# Fitting a nanobody to a Sphingomonas DUF1579 protein

A tryptophan stands out on one strand of our target, a DUF1579 domain-containing protein from Sphingomonas, at a site where strands meet loops. The binder is a nanobody, a single antibody domain with the binding loops CDR1, CDR2 and CDR3.

Target sequence: MSADDVRDLSGAWHGIFNYPHSAPPTDFEATINDSAGALVGSITEVDPITGETLTATLDGGRTGTRVHFTKYYEADDENFDTVFYEGQVAEDGLEIHGRWNIPGAWSGSFIMIRAKGAEATIEAGIAQTVR

Starting nanobody: QVKLQESGGGLVQPGGSLRLSCASSVPFSIFFWMGWYRQAPGKQRELVAGIDAEGNKSYADSVKGRFTISRDDAKNTVFLQMNSLTTEDTAVYYCNALRFFGSREQDYWGQGTQVTVSS

This is the structural model for those sequences.
């Protein structure tokens, strides 16, 4: 697949995932390598209240516009849950929307937007209003 | 850092009342659960009352009808109104709160406040 494929998810992403309660959403940054639909990458989450960071890896797949990946938290916190993500890539390739799930525990929604220019070029406020 | 601080404990006679308070250094919106636990000497810590983010309340059987949990979101404070106290309610009372950070549940505990029911 060419690097110009609009469905190629390689690159940097800003993301937000929501909880089922009124708890505040968690912001994250992701870097994805998409090799013909085989996804690998890294995630960093920063707690805006304490400044504490968590890092994770991801692996998964993309078939057309459908995407799925599993997030694995790193380091000494082996009691963290493994998180399953399923979503759709927007037609322009700039957004991924979907749901995350920890079986038997929690689930919620998420959105990811292309990070490069994300703060300077928030598309019509769409990323900030989709929760 | 997230900090919880209890107050309102003390010495009270049987049949009396106390109101415990637990204040949070951060907005309550980050917690999906807040609760009161107690620990008497030589016993395990036990849940007394809890309240979730939606306002649903739960109570231990031993305190139902006598204790009431409530919250004041403007003050970031949860309360435990304790009525009809008996000597068996004597314990250190701890405030507890749960939040999400990533997919992790993190819990926070106050330092405790002593409640002593004695004639």
């Amino acid at each position: 697949m060419s690097a110009d494929d609009v469905r190629d998810l390689s690159g940097a992403w800003h993301g937000i995932f929501n909880y089922p309660h009124s708890a505040p959403p968690t912001d994250f940054e992701a870097t994805i390598n998409d090799s013909a639909g085989a996804l690998v990458g890294s995630i960093t989450e920063v707690d805006p209240i304490t400044g504490e960071t968590l890092t994770a890896t991801l692996d998964g797949g993309r078939t057309g516009t459908r995407v799925h990946f599993t997030k694995y938290y790193e380091a000494d916190d082996e009691n963290f849950d493994t998180v399953f993500y399923e979503g759709q890539v927007a037609e322009d390739g700039l957004e991924i929307h979907g749901r995350w799930n920890i079986p038997g525990a929690w689930s919620g929604s998420f959105i990811m937007i292309r990070a490069k220019g994300a703060e300077a070029t928030i598309e019509a406020g769409i990323a900030q209003t989709v929760r | 850092q997230v900090k919880l601080q209890e107050s309102g404990g003390g010495l009270v006679q049987p049949g009396g009342s106390l109101r415990l308070s637990c204040a949070s250094s951060v907005p309550f919106s980050i917690f999906f659960w807040m609760g009161w636990y107690r620990q008497a000497p030589g016993k395990q810590r036990e849940l007394v009352a809890g309240i979730d983010a939606e306002g649903n309340k739960s109570y231990a059987d031993s305190v139902k009808g006598r204790f009431t949990i409530s919250r004041d979101d403007a003050k970031n404070t949860v309360f435990l109104q304790m009525n009809s106290l008996t000597t068996e309610d004597t314990a250190v009372y701890y405030c507890n709160a749960l939040r999400f950070f990533g997919s992790r549940e993190q819990d926070y505990w106050g330092q405790g406040t002593q409640v002593t029911v004695s004639s």

Every structure and every shift in binding described here is computed by a model, and none is measured. Numbering runs sequentially along each chain, without an antibody scheme. All changes are in the binder, and each candidate is built on and compared with the running best, initially the starting nanobody.

## 1. p.Ser103Gly

Binder Ser103, in CDR3, rests against target Tyr73 and hydrogen-bonds to it through the backbone. With glycine here, predicted affinity is lower, and the model cannot settle on a bound arrangement. Glycine removes the side chain and frees the backbone, which may loosen the loop.

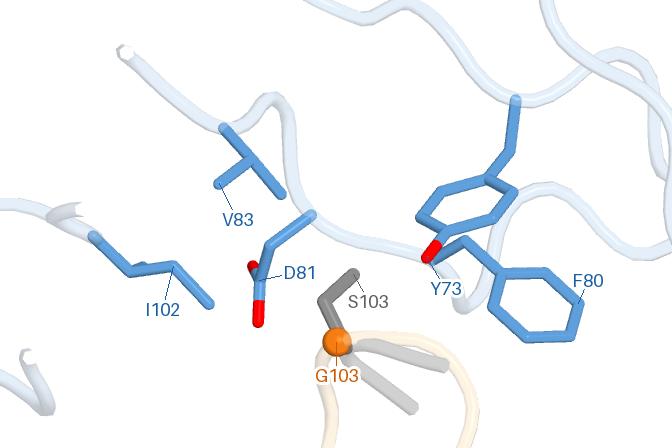
Binder p.Ser103Gly near target Tyr73, Phe80 and Val83, with the old side chain gray, the new one orange and target residues blue. Throughout, dashed lines are the polar contacts of just the one model drawn; some don't hold up in repeat predictions, and the text doesn't count them.

## 2. p.Ser29Leu and p.Gly102Gln

Binder Ser29 in CDR1 grazes target Ser22, Ala23 and Pro24, while Gly102 in CDR3 makes a backbone hydrogen bond to target Tyr19. The pair is predicted to impair binding severely. No reliable complex emerges. Both changes add bulk, but their effects cannot be separated.

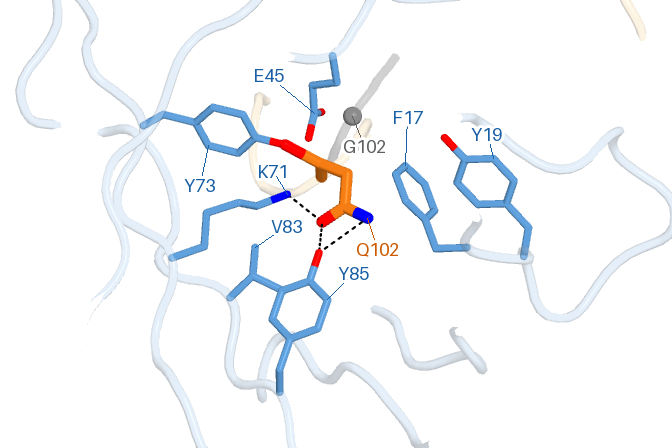
Binder p.Gly102Gln with target Phe17, Tyr19, Lys71 and Tyr73.

## 3. p.Gly102Tyr

Here Gly102, the backbone partner of target Tyr19, changes alone. The candidate is far less likely to bind, by the model, and its placement is uncertain. A backbone that lies this close to the target probably leaves too little room for a rigid ring.

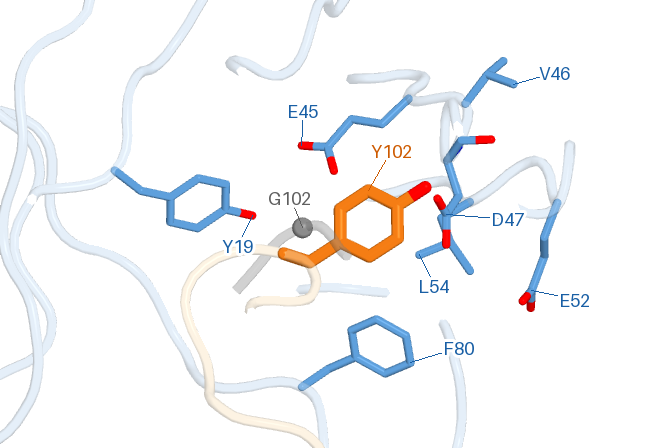
Binder p.Gly102Tyr with target Tyr19, Glu45, Leu54 and Phe80.

## 4. p.Glu54Leu and p.Phe100Arg

Binder Glu54 in CDR2 has no consistent partner, whereas Phe100 in CDR3 lies against target Tyr19, His21 and Trp106. Predicted affinity is much lower, with no dependable docking. Putting a charge among those rings is the likelier cause, although neither change is tested alone.

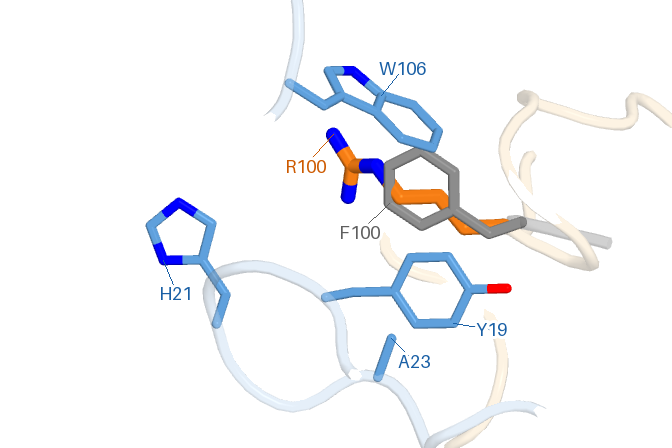
Binder p.Phe100Arg with target Tyr19, His21, Ala23 and Trp106.

## 5. p.Ser103Arg

Arginine replaces the small binder serine that touches target Tyr73. This change is predicted to impair binding greatly, and the model finds no convincing fit. A long, charged side chain may be costly to bury beside that aromatic ring.

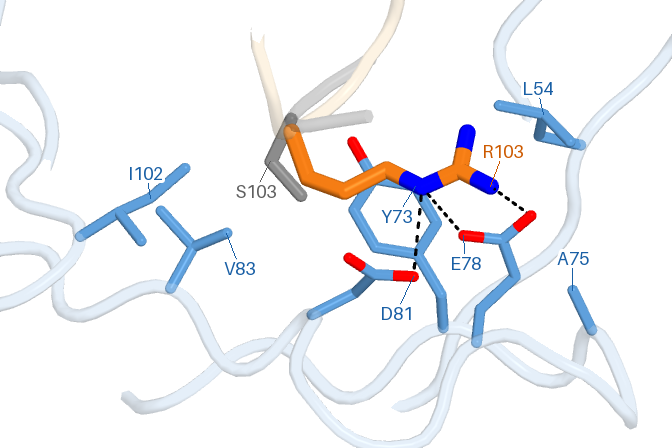
Binder p.Ser103Arg with target Tyr73, Asp81, Val83 and Ile102.

## 6. p.Phe101Trp and p.Arg104Gln

In CDR3, Phe101 contacts target Asp47, Glu52 and Leu54, and Arg104 forms a salt bridge with target Asp77 while leaning on Phe80. Predicted affinity is about the same, so neither change is kept.

The tryptophan covers target Glu45, Val46, Asp47 and Leu54. The glutamine touches target Asn79 and Phe80 and hydrogen-bonds to the backbone of Asn79 and Asp81. Binder Phe32 loses target His21 and Trp106, so gains and losses may cancel.

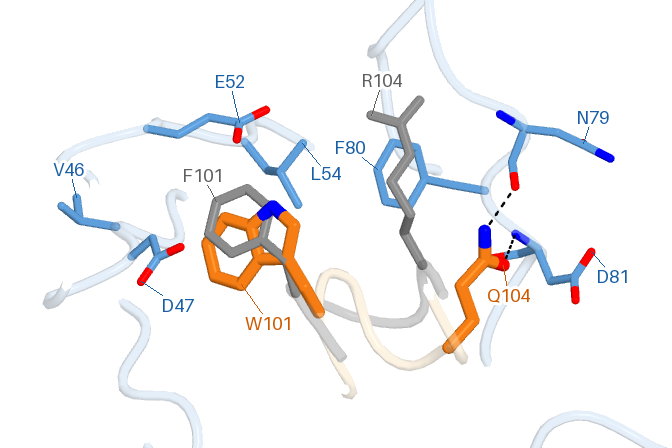
Binder p.Phe101Trp and p.Arg104Gln with target Asp47, Leu54, Asn79 and Phe80.

## 7. p.Arg99Pro

Binder Arg99 in CDR3 forms a salt bridge with target Asp47. By the model, the proline candidate is much less likely to bind, and it has no trustworthy bound structure. Proline both removes the charge and restricts the backbone, and either could be responsible.

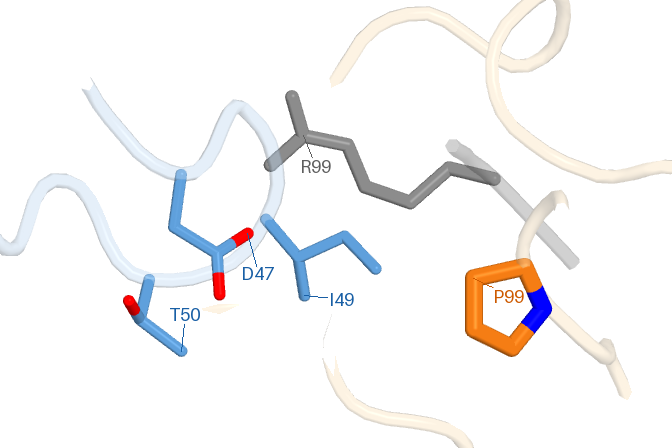
Binder p.Arg99Pro with target Asp47, Ile49 and Thr50.

## 8. p.Ala53Arg and p.Gly102Ala

Binder Ala53 in CDR2 only brushes target His21, and Gly102 has its backbone bond to target Tyr19. Together these changes are predicted to improve binding, and the candidate becomes the running best.

Arg53 hydrogen-bonds to the backbone of target Ser22. Ala102 meets target Tyr73, and its backbone bonds to Tyr19, Thr26 and Tyr73. A methyl group may steady the loop without crowding it, but the credit belongs to the pair.

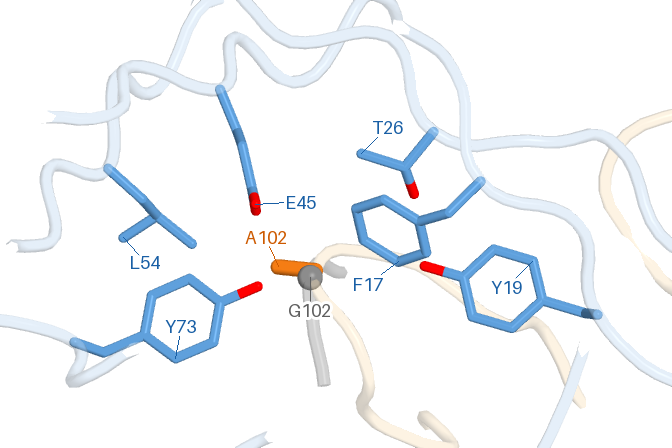
Binder p.Gly102Ala with target Tyr19, Thr26 and Tyr73.

## 9. p.Val26Arg

Binder Val26 in CDR1 now makes only glancing contact with target Ile49. Arginine leaves predicted affinity far lower and the complex poorly defined. So light a contact does not explain so large a loss, though valine may help shape CDR1.

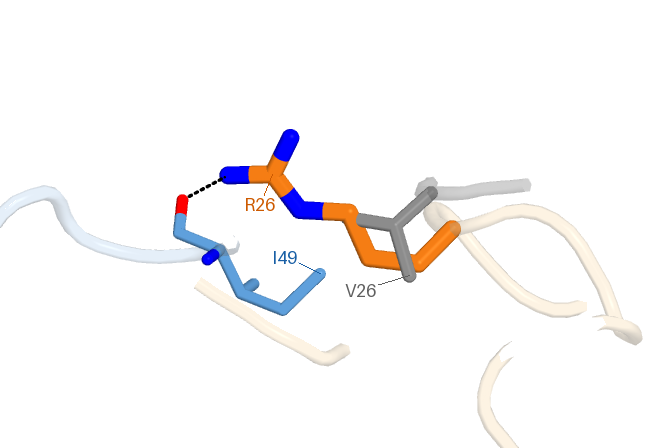
Binder p.Val26Arg beside target Ile49.

## 10. p.Glu54Asp

Binder Glu54 just reaches target Ser22. Shortening it to aspartate is predicted to leave binding essentially unchanged, and the running best stands. Asp54 keeps the charge but has no lasting target contact, suggesting that the touch contributes little.

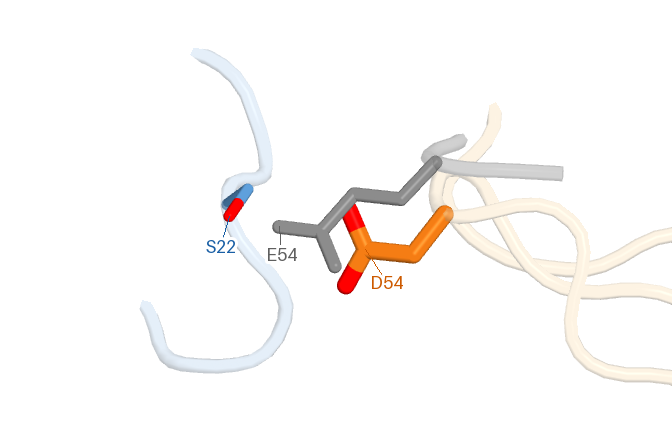
Binder p.Glu54Asp beside target Ser22.

## 11. p.Phe32Lys and p.Phe101Arg

Binder Phe32 in CDR1 sits against target His21 and Ala23, and Phe101 spans target Thr26, Glu45, Val46 and Asp47. This candidate is far less likely to bind, by the model, which cannot place it reliably. Trading both rings for positive charges may cost too much packing, but this result cannot say which change matters.

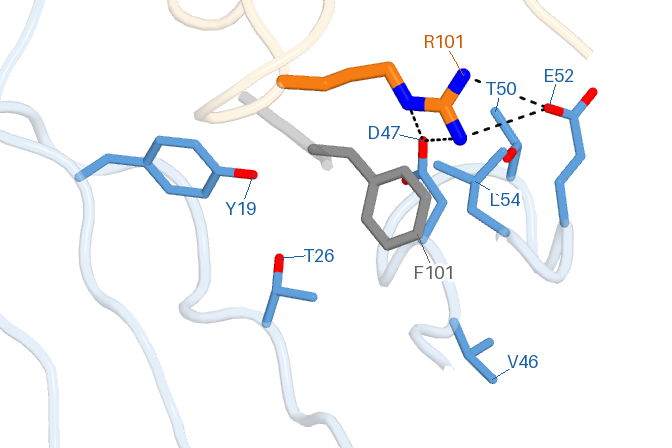
Binder p.Phe101Arg with target Thr26, Val46, Asp47 and Leu54.

## 12. p.Ser103Tyr

In the running best, Ser103 touches target Phe17 and Tyr73, hydrogen-bonds to Lys71 and Tyr73, and bonds through its backbone to Tyr19. Predicted affinity is higher with tyrosine, which is carried forward.

The ring nestles among target Phe17, Tyr73, Val83, Trp100 and Ile102. Tyr103 also hydrogen-bonds to target Lys71 and Tyr85 and keeps the backbone bond to Tyr19. It appears to fill a hydrophobic pocket that serine leaves partly empty, while offering a hydroxyl to the pocket's polar groups.

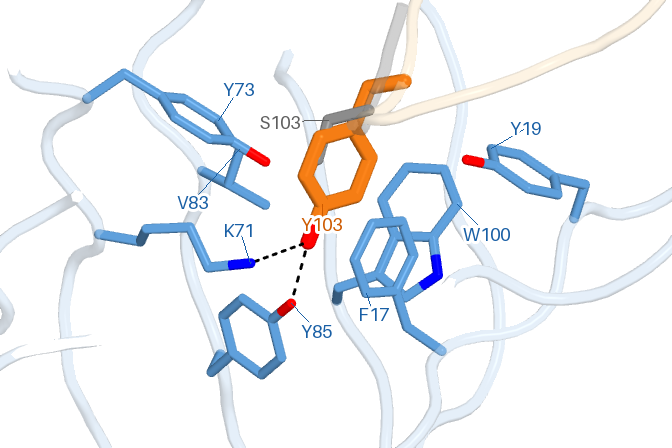
Binder p.Ser103Tyr with target Phe17, Lys71, Tyr73, Tyr85 and Trp100.

## 13. p.Phe100Val

Binder Phe100 contacts target Tyr19, His21, Ala23 and Trp106. The valine candidate is about as likely to bind, by the model, and is not adopted. Val100 loses target His21 but retains the others, so a smaller nonpolar side chain seems sufficient here.

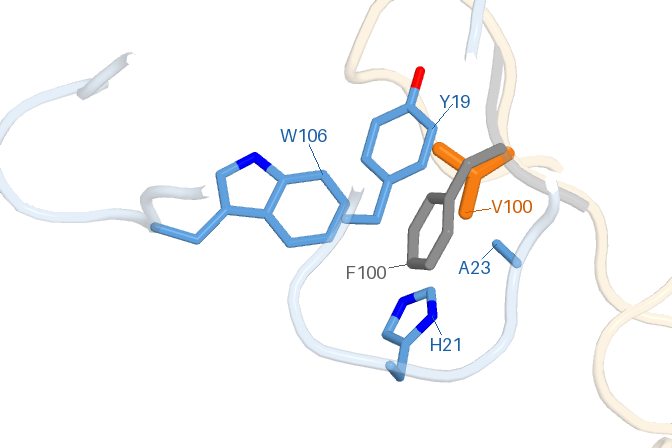
Binder p.Phe100Val with target Tyr19, His21, Ala23 and Trp106.

## 14. p.Ile30Leu

Binder Ile30 in CDR1 rests on target Ile49. Leucine is predicted to improve binding and joins the running best. It reaches target Pro48 as well as Ile49, and binder Val2 and Arg99 also close onto Ile49. Moving the side chain's branch point outward probably lets this nonpolar cluster fit more snugly.

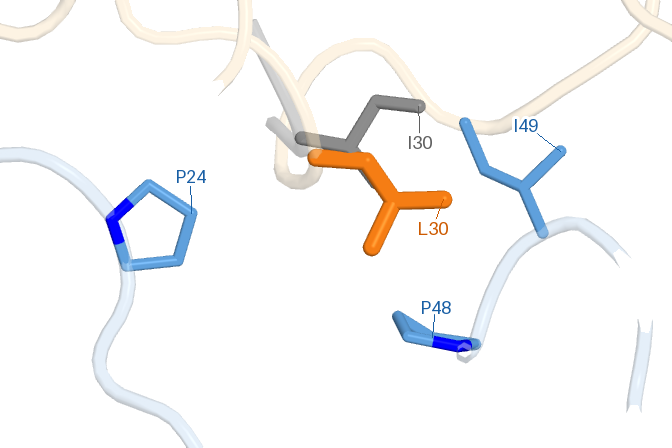
Binder p.Ile30Leu with target Pro24, Pro48 and Ile49.

## 15. p.Ala102Met

Binder Ala102 lies against target Tyr73 and Phe80, with its backbone bonded to Tyr19. Methionine gives lower predicted affinity. It keeps those contacts and adds target Leu54, but neighboring binder Phe101 loses target Val46 and Pro48. The longer side chain may displace its neighbor, consistent with limited room at this position.

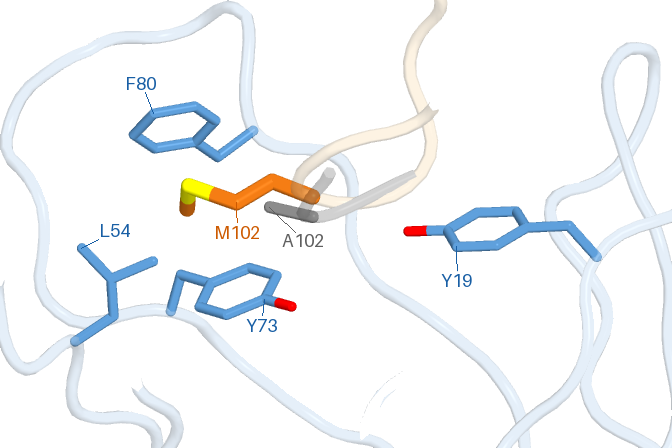
Binder p.Ala102Met with target Tyr19, Leu54, Tyr73 and Phe80.

## 16. p.Tyr103Val

Binder Tyr103 occupies the pocket around target Phe17, Tyr73 and Trp100, hydrogen-bonding to Lys71 and Tyr85. The change is predicted to impair binding.

Valine still touches target Phe17, Val83, Trp100 and Ile102, but loses Tyr73 and the bonds to Lys71 and Tyr85. Binder Ala102 also loses its bond to target Tyr19. Hydrophobicity alone seems unable to replace tyrosine's reach and hydroxyl.

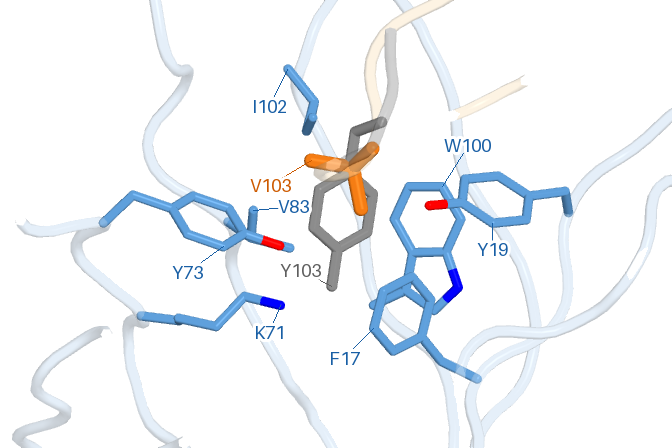
Binder p.Tyr103Val with target Phe17, Lys71, Tyr73, Val83 and Trp100.

## 17. p.Phe101Arg

Binder Phe101, now against target Val46, Asp47, Pro48 and Leu54, changes on its own. Predicted affinity barely moves, and phenylalanine stays.

Arginine still touches target Asp47 and Leu54, forms a salt bridge with Asp47 and hydrogen-bonds to the backbone of Glu52. These polar bonds may offset the lost packing. That points toward p.Phe32Lys as the problem in candidate 11, although the surrounding design has since changed.

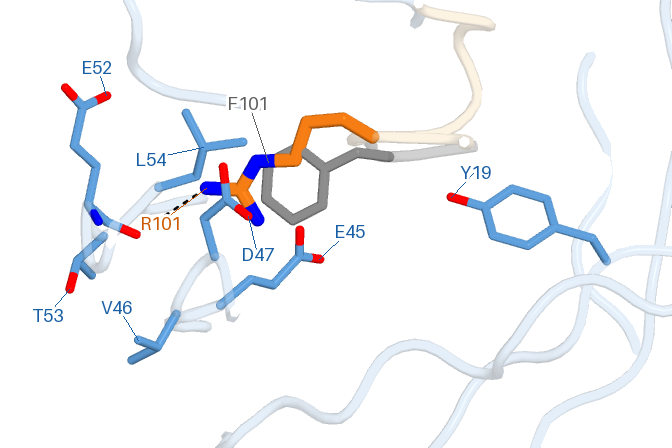
Binder p.Phe101Arg with target Val46, Asp47, Glu52 and Leu54.

## 18. p.Phe32Leu

Binder Phe32 now touches only target Ala23. By the model, leucine makes the nanobody no more or less likely to bind, so the running best is retained. Leu32 contacts target His21, Ser22 and Ala23, suggesting that a nonpolar side chain can serve here without a ring.

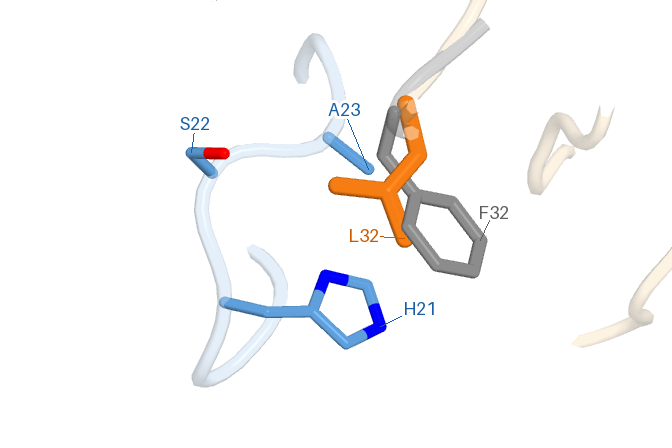
Binder p.Phe32Leu with target His21, Ser22 and Ala23.

## The final design and what the target wants

The best design overall carries p.Ile30Leu, p.Ala53Arg, p.Gly102Ala and p.Ser103Tyr. Its predicted affinity is much higher than the starting nanobody's, though the model is only moderately confident of the interface.

Final nanobody: QVKLQESGGGLVQPGGSLRLSCASSVPFSLFFWMGWYRQAPGKQRELVAGIDREGNKSYADSVKGRFTISRDDAKNTVFLQMNSLTTEDTAVYYCNALRFFAYREQDYWGQGTQVTVSS

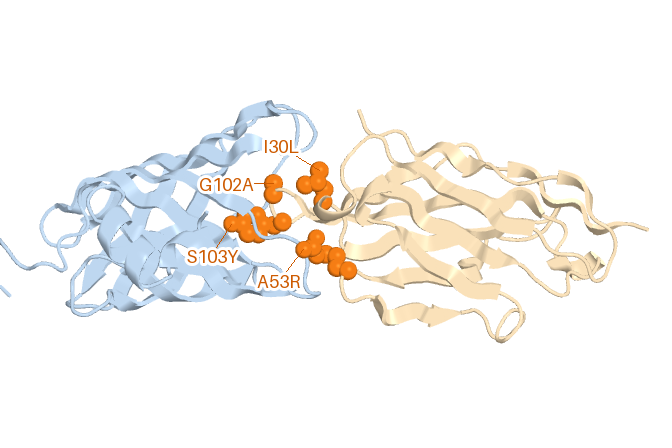
The final complex, with the target pale blue, the binder pale orange and side chains that differ from the start as orange spheres.

CDR3 carries most of the interface. The predictions favor tyrosine at binder position 103, filling the pocket of target Phe17, Tyr73, Val83, Trp100 and Ile102 and bonding to Lys71 and Tyr85. Beside it, they favor a small residue such as Ala102, with its backbone against target Tyr19. They also favor keeping binder Arg99 paired with target Asp47, and Leu30 against target Pro48 and Ile49. Binder Arg53 reaches the backbone of target Ser22, but its own contribution is untested.

Other positions allow more choice. Binder position 100, facing target Tyr19 and Trp106, accepts phenylalanine or valine, and position 32 accepts phenylalanine or leucine. Position 101 takes either a ring or an arginine beside target Asp47.

The predictions argue against bulk at binder position 102, glycine, valine or arginine at 103, proline at 99 and arginine at 26. Positive charges at 32 and 100 are also suspect, though each appears only alongside another change.